Edits to a minibinder against a YbjN domain-containing protein

The target was a YbjN domain-containing protein from Croceibacterium atlanticum, possibly a single domain of it: MLVKRLPIAAAMALAFAATPAMAQDGAECPAGLVCASEPQTVVDALERAGLEPELGTDDQGDPKIVGQHGNWTFNLFFYDCVDNADCKALQFEIAFNNDDGLNTLELANEWNRTKRFGQLSLGENDLLNFSYDVTAVGGLTQDNFADVADWWIVLLDGLSDFFMDHGA

The starting design was an 85-residue minibinder: MRLTSAERLARLDSDEPISQAMRMVLRHHIEARAAGVDPREGSPLLQPPPGGIATIQDAVRMKLAQATEDELTEALRRILARLAR

Here is the predicted structure of the unmutated complex.
């Protein structure tokens, strides 16, 4: 009697445990893709783009990359994380403090009105934030992420010209 | 029909918004040329910011510090055209 009940209960428990695909859905990065859930895939793709990535963590323990392009140092934040892992979105970001007194809503709106992909915003203490958000649910192909990186490069190069032409 | 240095300085005081960094670079460039001095040698604004890029002025300084003479001339031309409108 004990043996007959144990196999039935164990089989039902194993059947639920044998469906781990539902528990792992969205956490596993498909081979060859660039996934926010696997930060090393993002590091490798940024390295191929020549952006000199260094992987670390932010103050909340989420993954974070610091990158370089020419004289720019930028952040790549990981968002929509579960327990500091299994992240689903990325944000390229650079910020400008207002020590020179030049940060204005008018300047930010002129960029946002005339440019694609990146946005300027004023936050606390008139910090001027430049950001470019990328959803990465399910992963990106290598060519797709390379194009994402190429746009970030163009945005950074264009930002200096924009500040020179429009008020900075 | 070239503008004199004094005429350029007078036009720099337009009421239209212009970046403080570009205004300072323009003023320095005009004064240096009038004195026969290389603008790059005497201007902190034509030198890279020592702490990197922390402000929008730093971003402009970094770009101008790496500019060729032709690029600096083109930047000045764009600003003067804006002021002349």
């Amino acid at each position: 009697m004990l043996v007959k009940r144990l196999p039935i209960a164990a089989a039902m428990a194993l059947a639920f445990a044998a469906t781990p695909a539902m528990a792992q859905d969205g956490a596993e990065c498909p081979a060859g893709l660039v996934c926010a859930s696997e930060p090393q895939t993002v590091v490798d793709a940024l390295e191929r783009a020549g952006l000199e990535p260094e992987l670390g963590t932010d103050d909340q323990g989420d993954p974070k990359i610091v990158g370089q392009h020419g004289n720019w140092t930028f952040n790549l934040f990981f968002y929509d994380c579960v327990d500091n892992a299994d992240c689903k979105a990325l944000q390229f970001e650079i910020a400008f403090n207002n020590d020179d007194g030049l940060n204005t809503l008018e300047l930010a709106n002129e960029w946002n009105r005339t440019k694609r992909f990146g946005q300027l915003s004023l936050g606390e203490n008139d910090l001027l934030n430049f950001s470019y958000d990328v959803t990465a649910v399910g992963g990106l192909t290598q060519d797709n992420f390379a194009d994402v990186a190429d746009w970030w490069i163009v945005l950074l190069d264009g930002l200096s010209d924009f500040f020179m032409d429009h008020g900075a | 029909m070239r503008l004199t240095s004094a005429e350029r300085l007078a036009r720099l005081d337009s009421d239209e918004p212009i970046s403080q960094a570009m205004r300072m670079v323009l003023r320095h460039h005009i004064e240096a040329r009038a004195a026969g001095v290389d603008p790059r040698e005497g201007s902190p604004l034509l030198q890279p910011p020592p702490g990197g890029i922390a402000t929008i002025q730093d971003a402009v300084r970094m770009k101008l510090a790496q500019a060729t003479e032709d690029e600096l001339t083109e930047a000045l031309r764009r600003i003067l055209a804006r002021l002349a409108r």

The site on the target comprised strand residues H69, W72, A95, F96, L127 and L128; helix residues L107, D157, S160, D161 and F163 to H166; and loop residues G70, N71, N97, D99, D100, L102, N103, G167 and A168. All structures and changes in binding were computed, not measured. Each candidate was made from, and compared with, the baseline, the best design up to that point. The starting design could not be placed on the target with confidence.

Q20N, in binder helix 2, left predicted binding about the same. The amide side chain became shorter, but placement remained uncertain, and the edit was not kept.

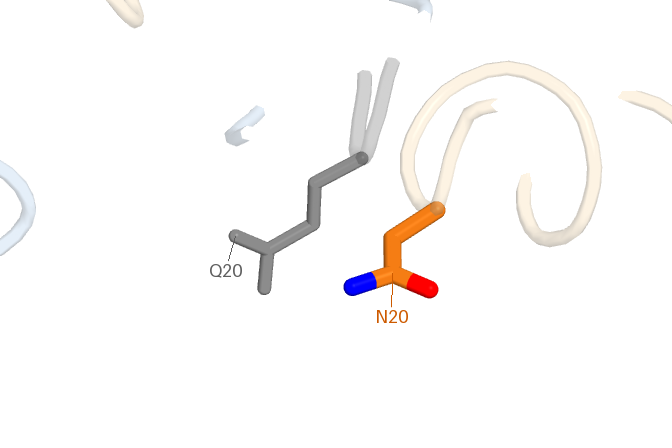
Q20N, with the old side chain gray and the new one orange; target residues, blue in these close-ups, are too distant to appear. Each close-up shows one of several predicted models, with close polar atoms joined by dashes; a bond that most other predictions lack is treated as absent in the text.

T55I, in a binder loop, was predicted to be harmful. It exchanged a hydroxyl for hydrocarbon, but with neither version reliably placed, contacts offered no explanation.

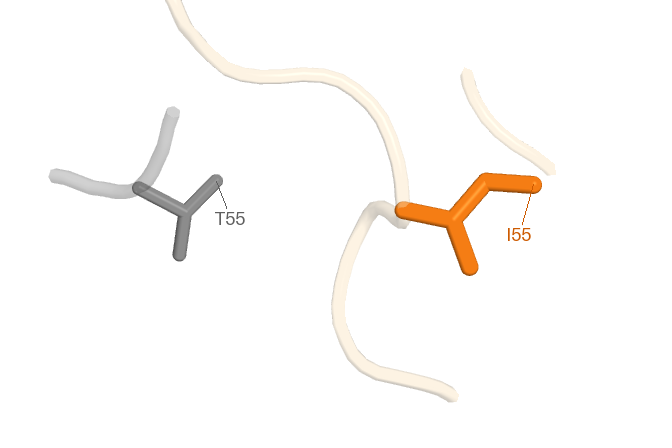
T55I, with no target residue close enough to draw.

I53R, in the same loop, raised predicted affinity greatly and became the baseline. A defined interface appeared, with R53 lying against the target's A95, F96 and L127 and hydrogen bonding through its backbone to N97. It formed no salt bridge, so the long arginine may have helped by reaching across these nonpolar strand residues while keeping its charged tip in solvent.

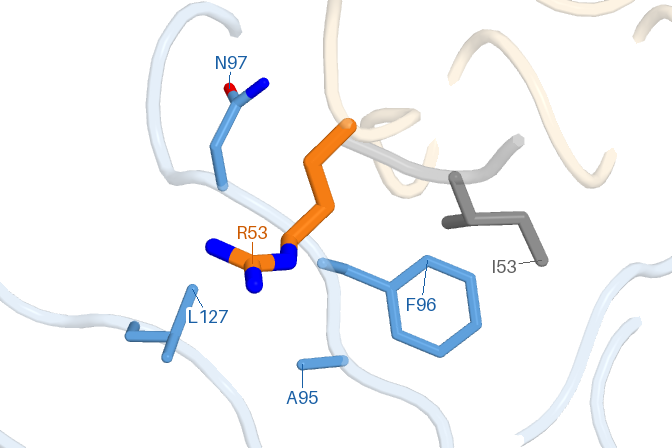
I53R with target A95, F96, N97 and L127.

E16D, in the loop before helix 2, was predicted to be harmless but no help, and was set aside. The glutamate had only grazed the target's G167 and A168, and the aspartate rested against A168. Binder R82 and R85 lost contacts nearby, at little apparent cost.

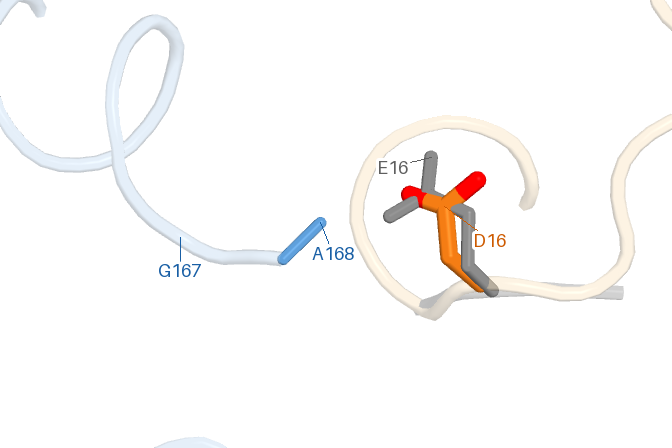
E16D with target G167 and A168.

With A75Q, in helix 4, computed binding went down. Both residues touched the target's M164, and binder L64 now did too, but R78 and I79 lost their contact with it, and R78 its salt bridge to D161. The larger glutamine probably crowded its neighbors away.

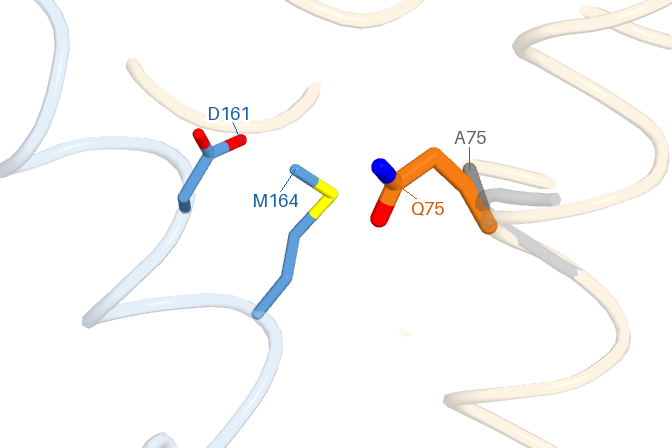
A75Q with target D161 and M164.

L46F/R53V, both in loop positions, ranked far worse. Binder residue 46 lost its backbone hydrogen bond to the target's N71. V53 touched W72 and F96 but not A95, L127 or N97, and the binder shifted, losing contacts with D99 and D100. A short, branched residue at 53 resembled the original isoleucine, though F46 may have shared the blame.

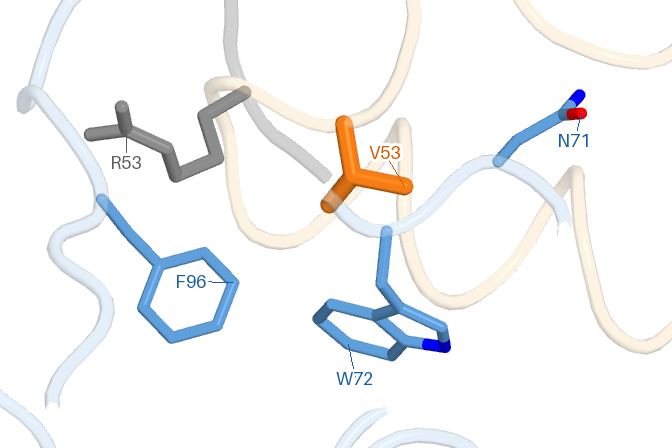
R53V with target N71, W72 and F96.

I18G/I56N, in helices 2 and 3, lowered predicted affinity. Binder I18 had covered the target's L102, M164 and G167, whereas glycine merely brushed L102 and A168. I56 had nestled among L102, L128 and F163, with a backbone hydrogen bond to D100; asparagine retained only F163. Both edits stripped hydrocarbon from a hydrophobic patch, a likely cost that could not be divided between them.

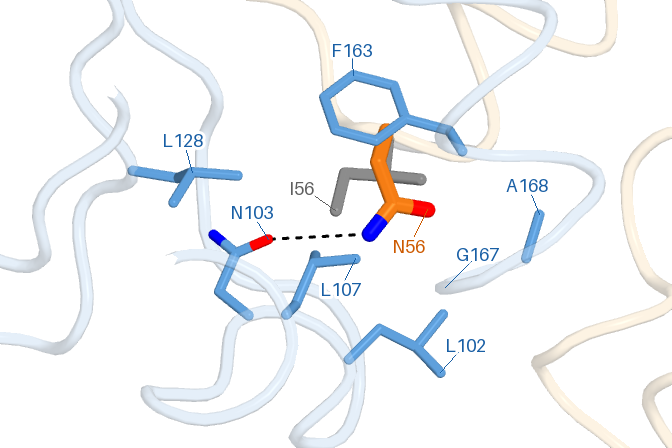
I56N with target residues including L102, L128 and F163.

K63T, in helix 3, was predicted to be very harmful. The lysine had lain along the target's S160 and D161, forming a salt bridge with the latter. Threonine hydrogen bonded to W72 instead, and binder P17 and I18 came away from L102. This acidic stretch of target helix appeared to need a long, positive partner.

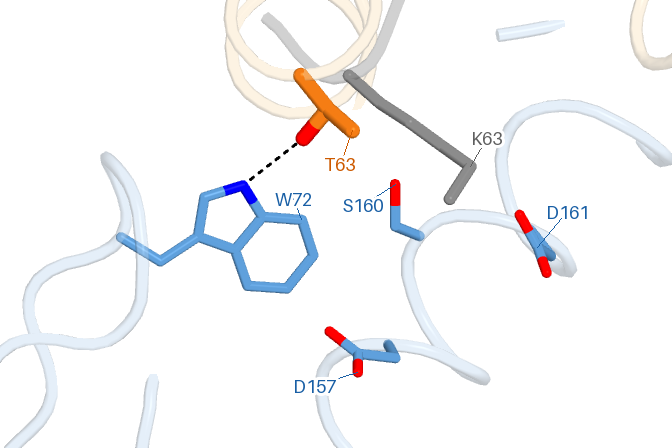
K63T with target W72, D157, S160 and D161.

For R78F, in helix 4, computed binding fell steeply. The arginine had formed salt bridges with the target's D161 and D165, hydrogen bonded to the D161 backbone and touched M164. Phenylalanine lay against M164 and D165 but could supply neither charge nor hydrogen bond, which probably explained the fall. Binder I18 also lost L102 and M164.

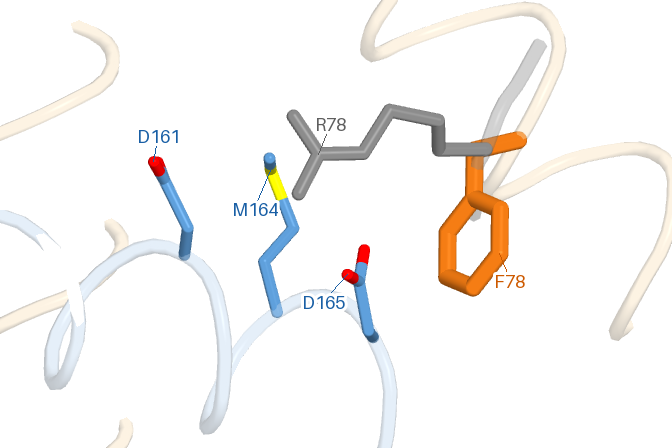
R78F with target D161, M164 and D165.

K63R was predicted to be helpful and was carried forward. The salt bridge moved from the target's D161 to D157, and the arginine touched G70 and W72 as well as S160. Binder A59 left F163 for F96 and gained a backbone hydrogen bond to W72, while Q66 bonded to the G70 backbone. The broad guanidinium group seemed to preserve the charge pairing while settling helix 3 against the target strand.

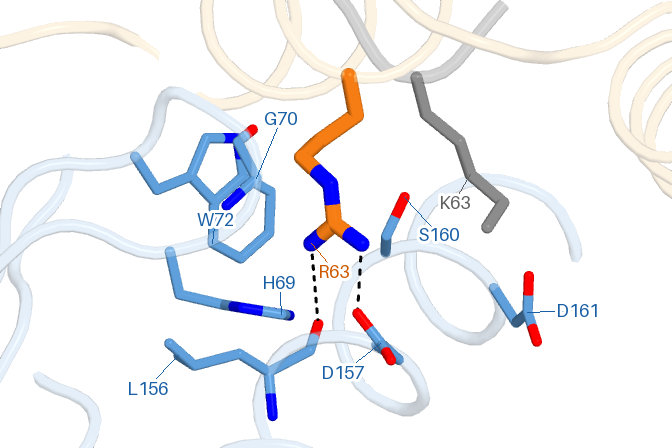
K63R with target residues including G70, W72, D157 and D161.

L46G/Q66E, in a loop and helix 3 respectively, ranked better and became the baseline. Residue 46 only skimmed the target's N71 before and after. Q66 had engaged G70 alone, whereas E66 touched both G70 and N71 and hydrogen bonded to the N71 backbone; binder M62 also gained a backbone bond to N71. A carboxylate is well suited to accept a bond from a backbone NH, but a more flexible loop at G46 might also have contributed.

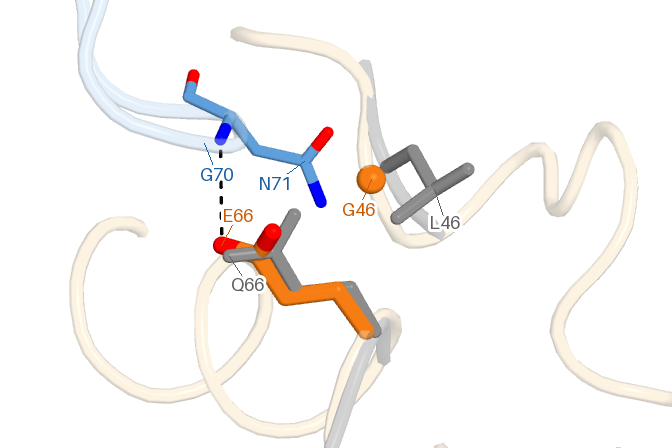
L46G/Q66E with target G70 and N71.

V60A/R63K, both in helix 3, cut predicted affinity sharply. The binder could no longer be placed reliably, so V60's contact with the target's F163 and R63's with W72 and D157 had no clear replacements. Lysine at 63 had supported a defined interface earlier, hinting that the smaller alanine mattered, although it was not tested alone.

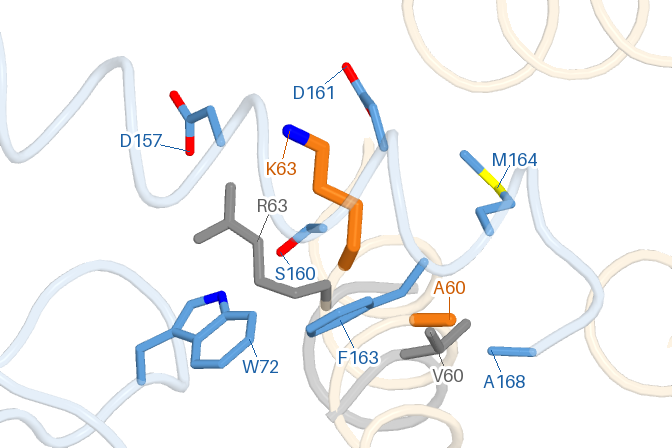
V60A/R63K with target residues including W72, D157 and F163.

I18T ranked far worse. The isoleucine had bridged the target's L102 and M164. Threonine gave up L102 and hydrogen bonded to the backbones of M164 and A168, while binder I56 and Q57 lost contacts with D100 and A59 its bond to W72. As with glycine here, hydrophobic bulk was lost, and the new polar bonds apparently did not compensate.

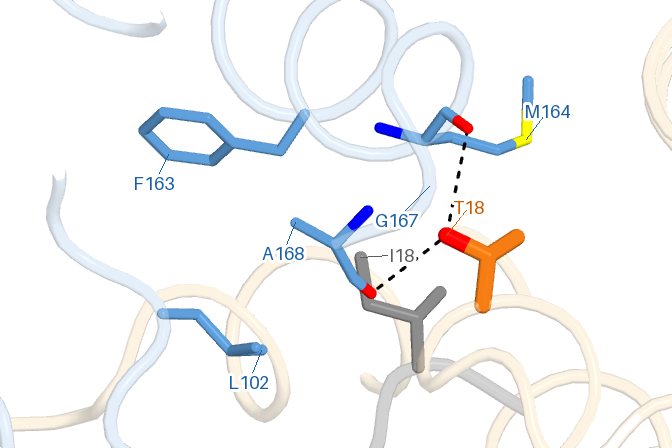
I18T with target L102, F163, M164, G167 and A168.

M62I/E66S, both in helix 3, sent computed binding far down. Binder I62 still touched the target's N71 but lacked methionine's contact with W72 and its backbone hydrogen bond. S66 made no lasting contact, and the salt bridge from R63 to D157 disappeared. Both new side chains may have been too short for this edge of the site.

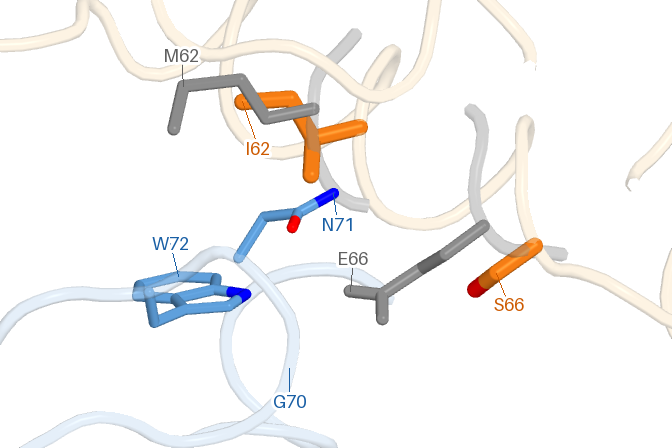
M62I/E66S with target G70, N71 and W72.

A54Q/E66D, in the loop before helix 3 and the helix itself, was predicted to be strongly harmful. Binder Q54 kept alanine's backbone bond to the target's N97 and added contacts with A95 and F96. However, the binder shifted, and R53 traded A95, F96 and N97 for a salt bridge with D99. D66 lost G70 and N71 despite retaining the charge. Glutamine may have displaced R53, aspartate may have lacked reach, or both.

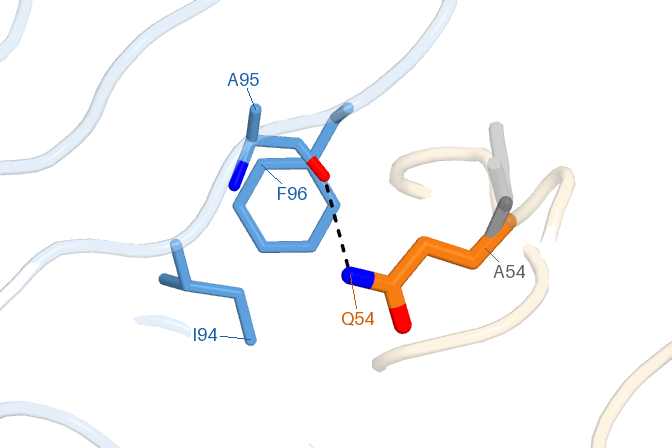
A54Q with target I94, A95 and F96.

With R63W/E66H, predicted affinity fell markedly. Binder W63 lay against the target's S160 and M164, abandoning W72 and the D157 salt bridge. H66 hydrogen bonded to N71 but lost G70, and A59 lost its bond to W72. The missing positive charge fitted the threonine result at 63, though the histidine could also have been responsible.

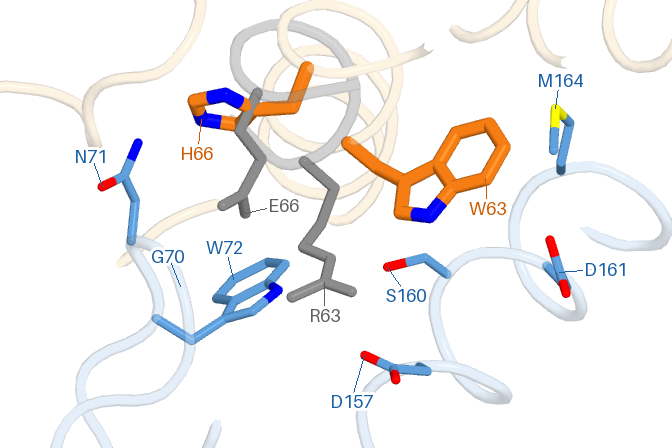
R63W/E66H with target residues including G70, N71, W72, D157 and M164.

The best design carried L46G, I53R, K63R and Q66E and ranked far better than the start, with a confidently modelled interface: MRLTSAERLARLDSDEPISQAMRMVLRHHIEARAAGVDPREGSPLGQPPPGGRATIQDAVRMRLAEATEDELTEALRRILARLAR

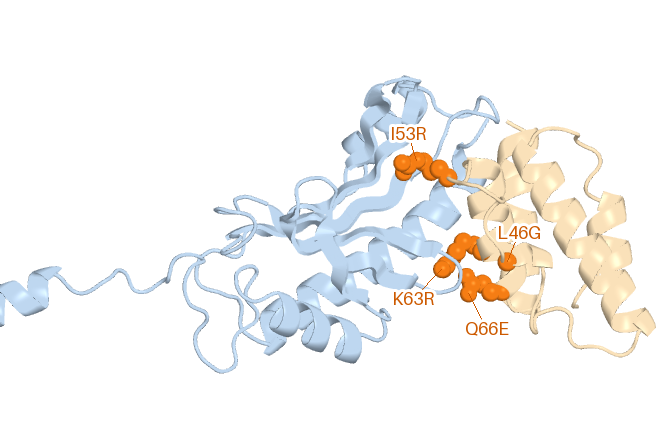
The final complex, with the target pale blue, the binder pale orange and side chains that differ from the start as orange spheres.

The predictions favored a hydrophobic center bordered by long, charged side chains. Binder I18, I56, V60, A75 and I79 covered the target's L102, L128, F163 and M164. R53 lay across A95, F96 and L127, while the backbone from 53 to 57 hydrogen bonded to N97 and D100. The acidic target helix favored arginine at 63, facing D157, and at 78, facing D161 and D165. M62 and E66 held the edge formed by G70, N71 and W72, although evidence for these two, and for 46, 54, 56 and 60, came only from paired edits. The predictions argued against smaller or polar residues at 18, 56 and 60, glutamine in place of alanine at 54 or 75, shorter side chains at 53, 62 and 66, and removal of the positive charge at 63 or 78.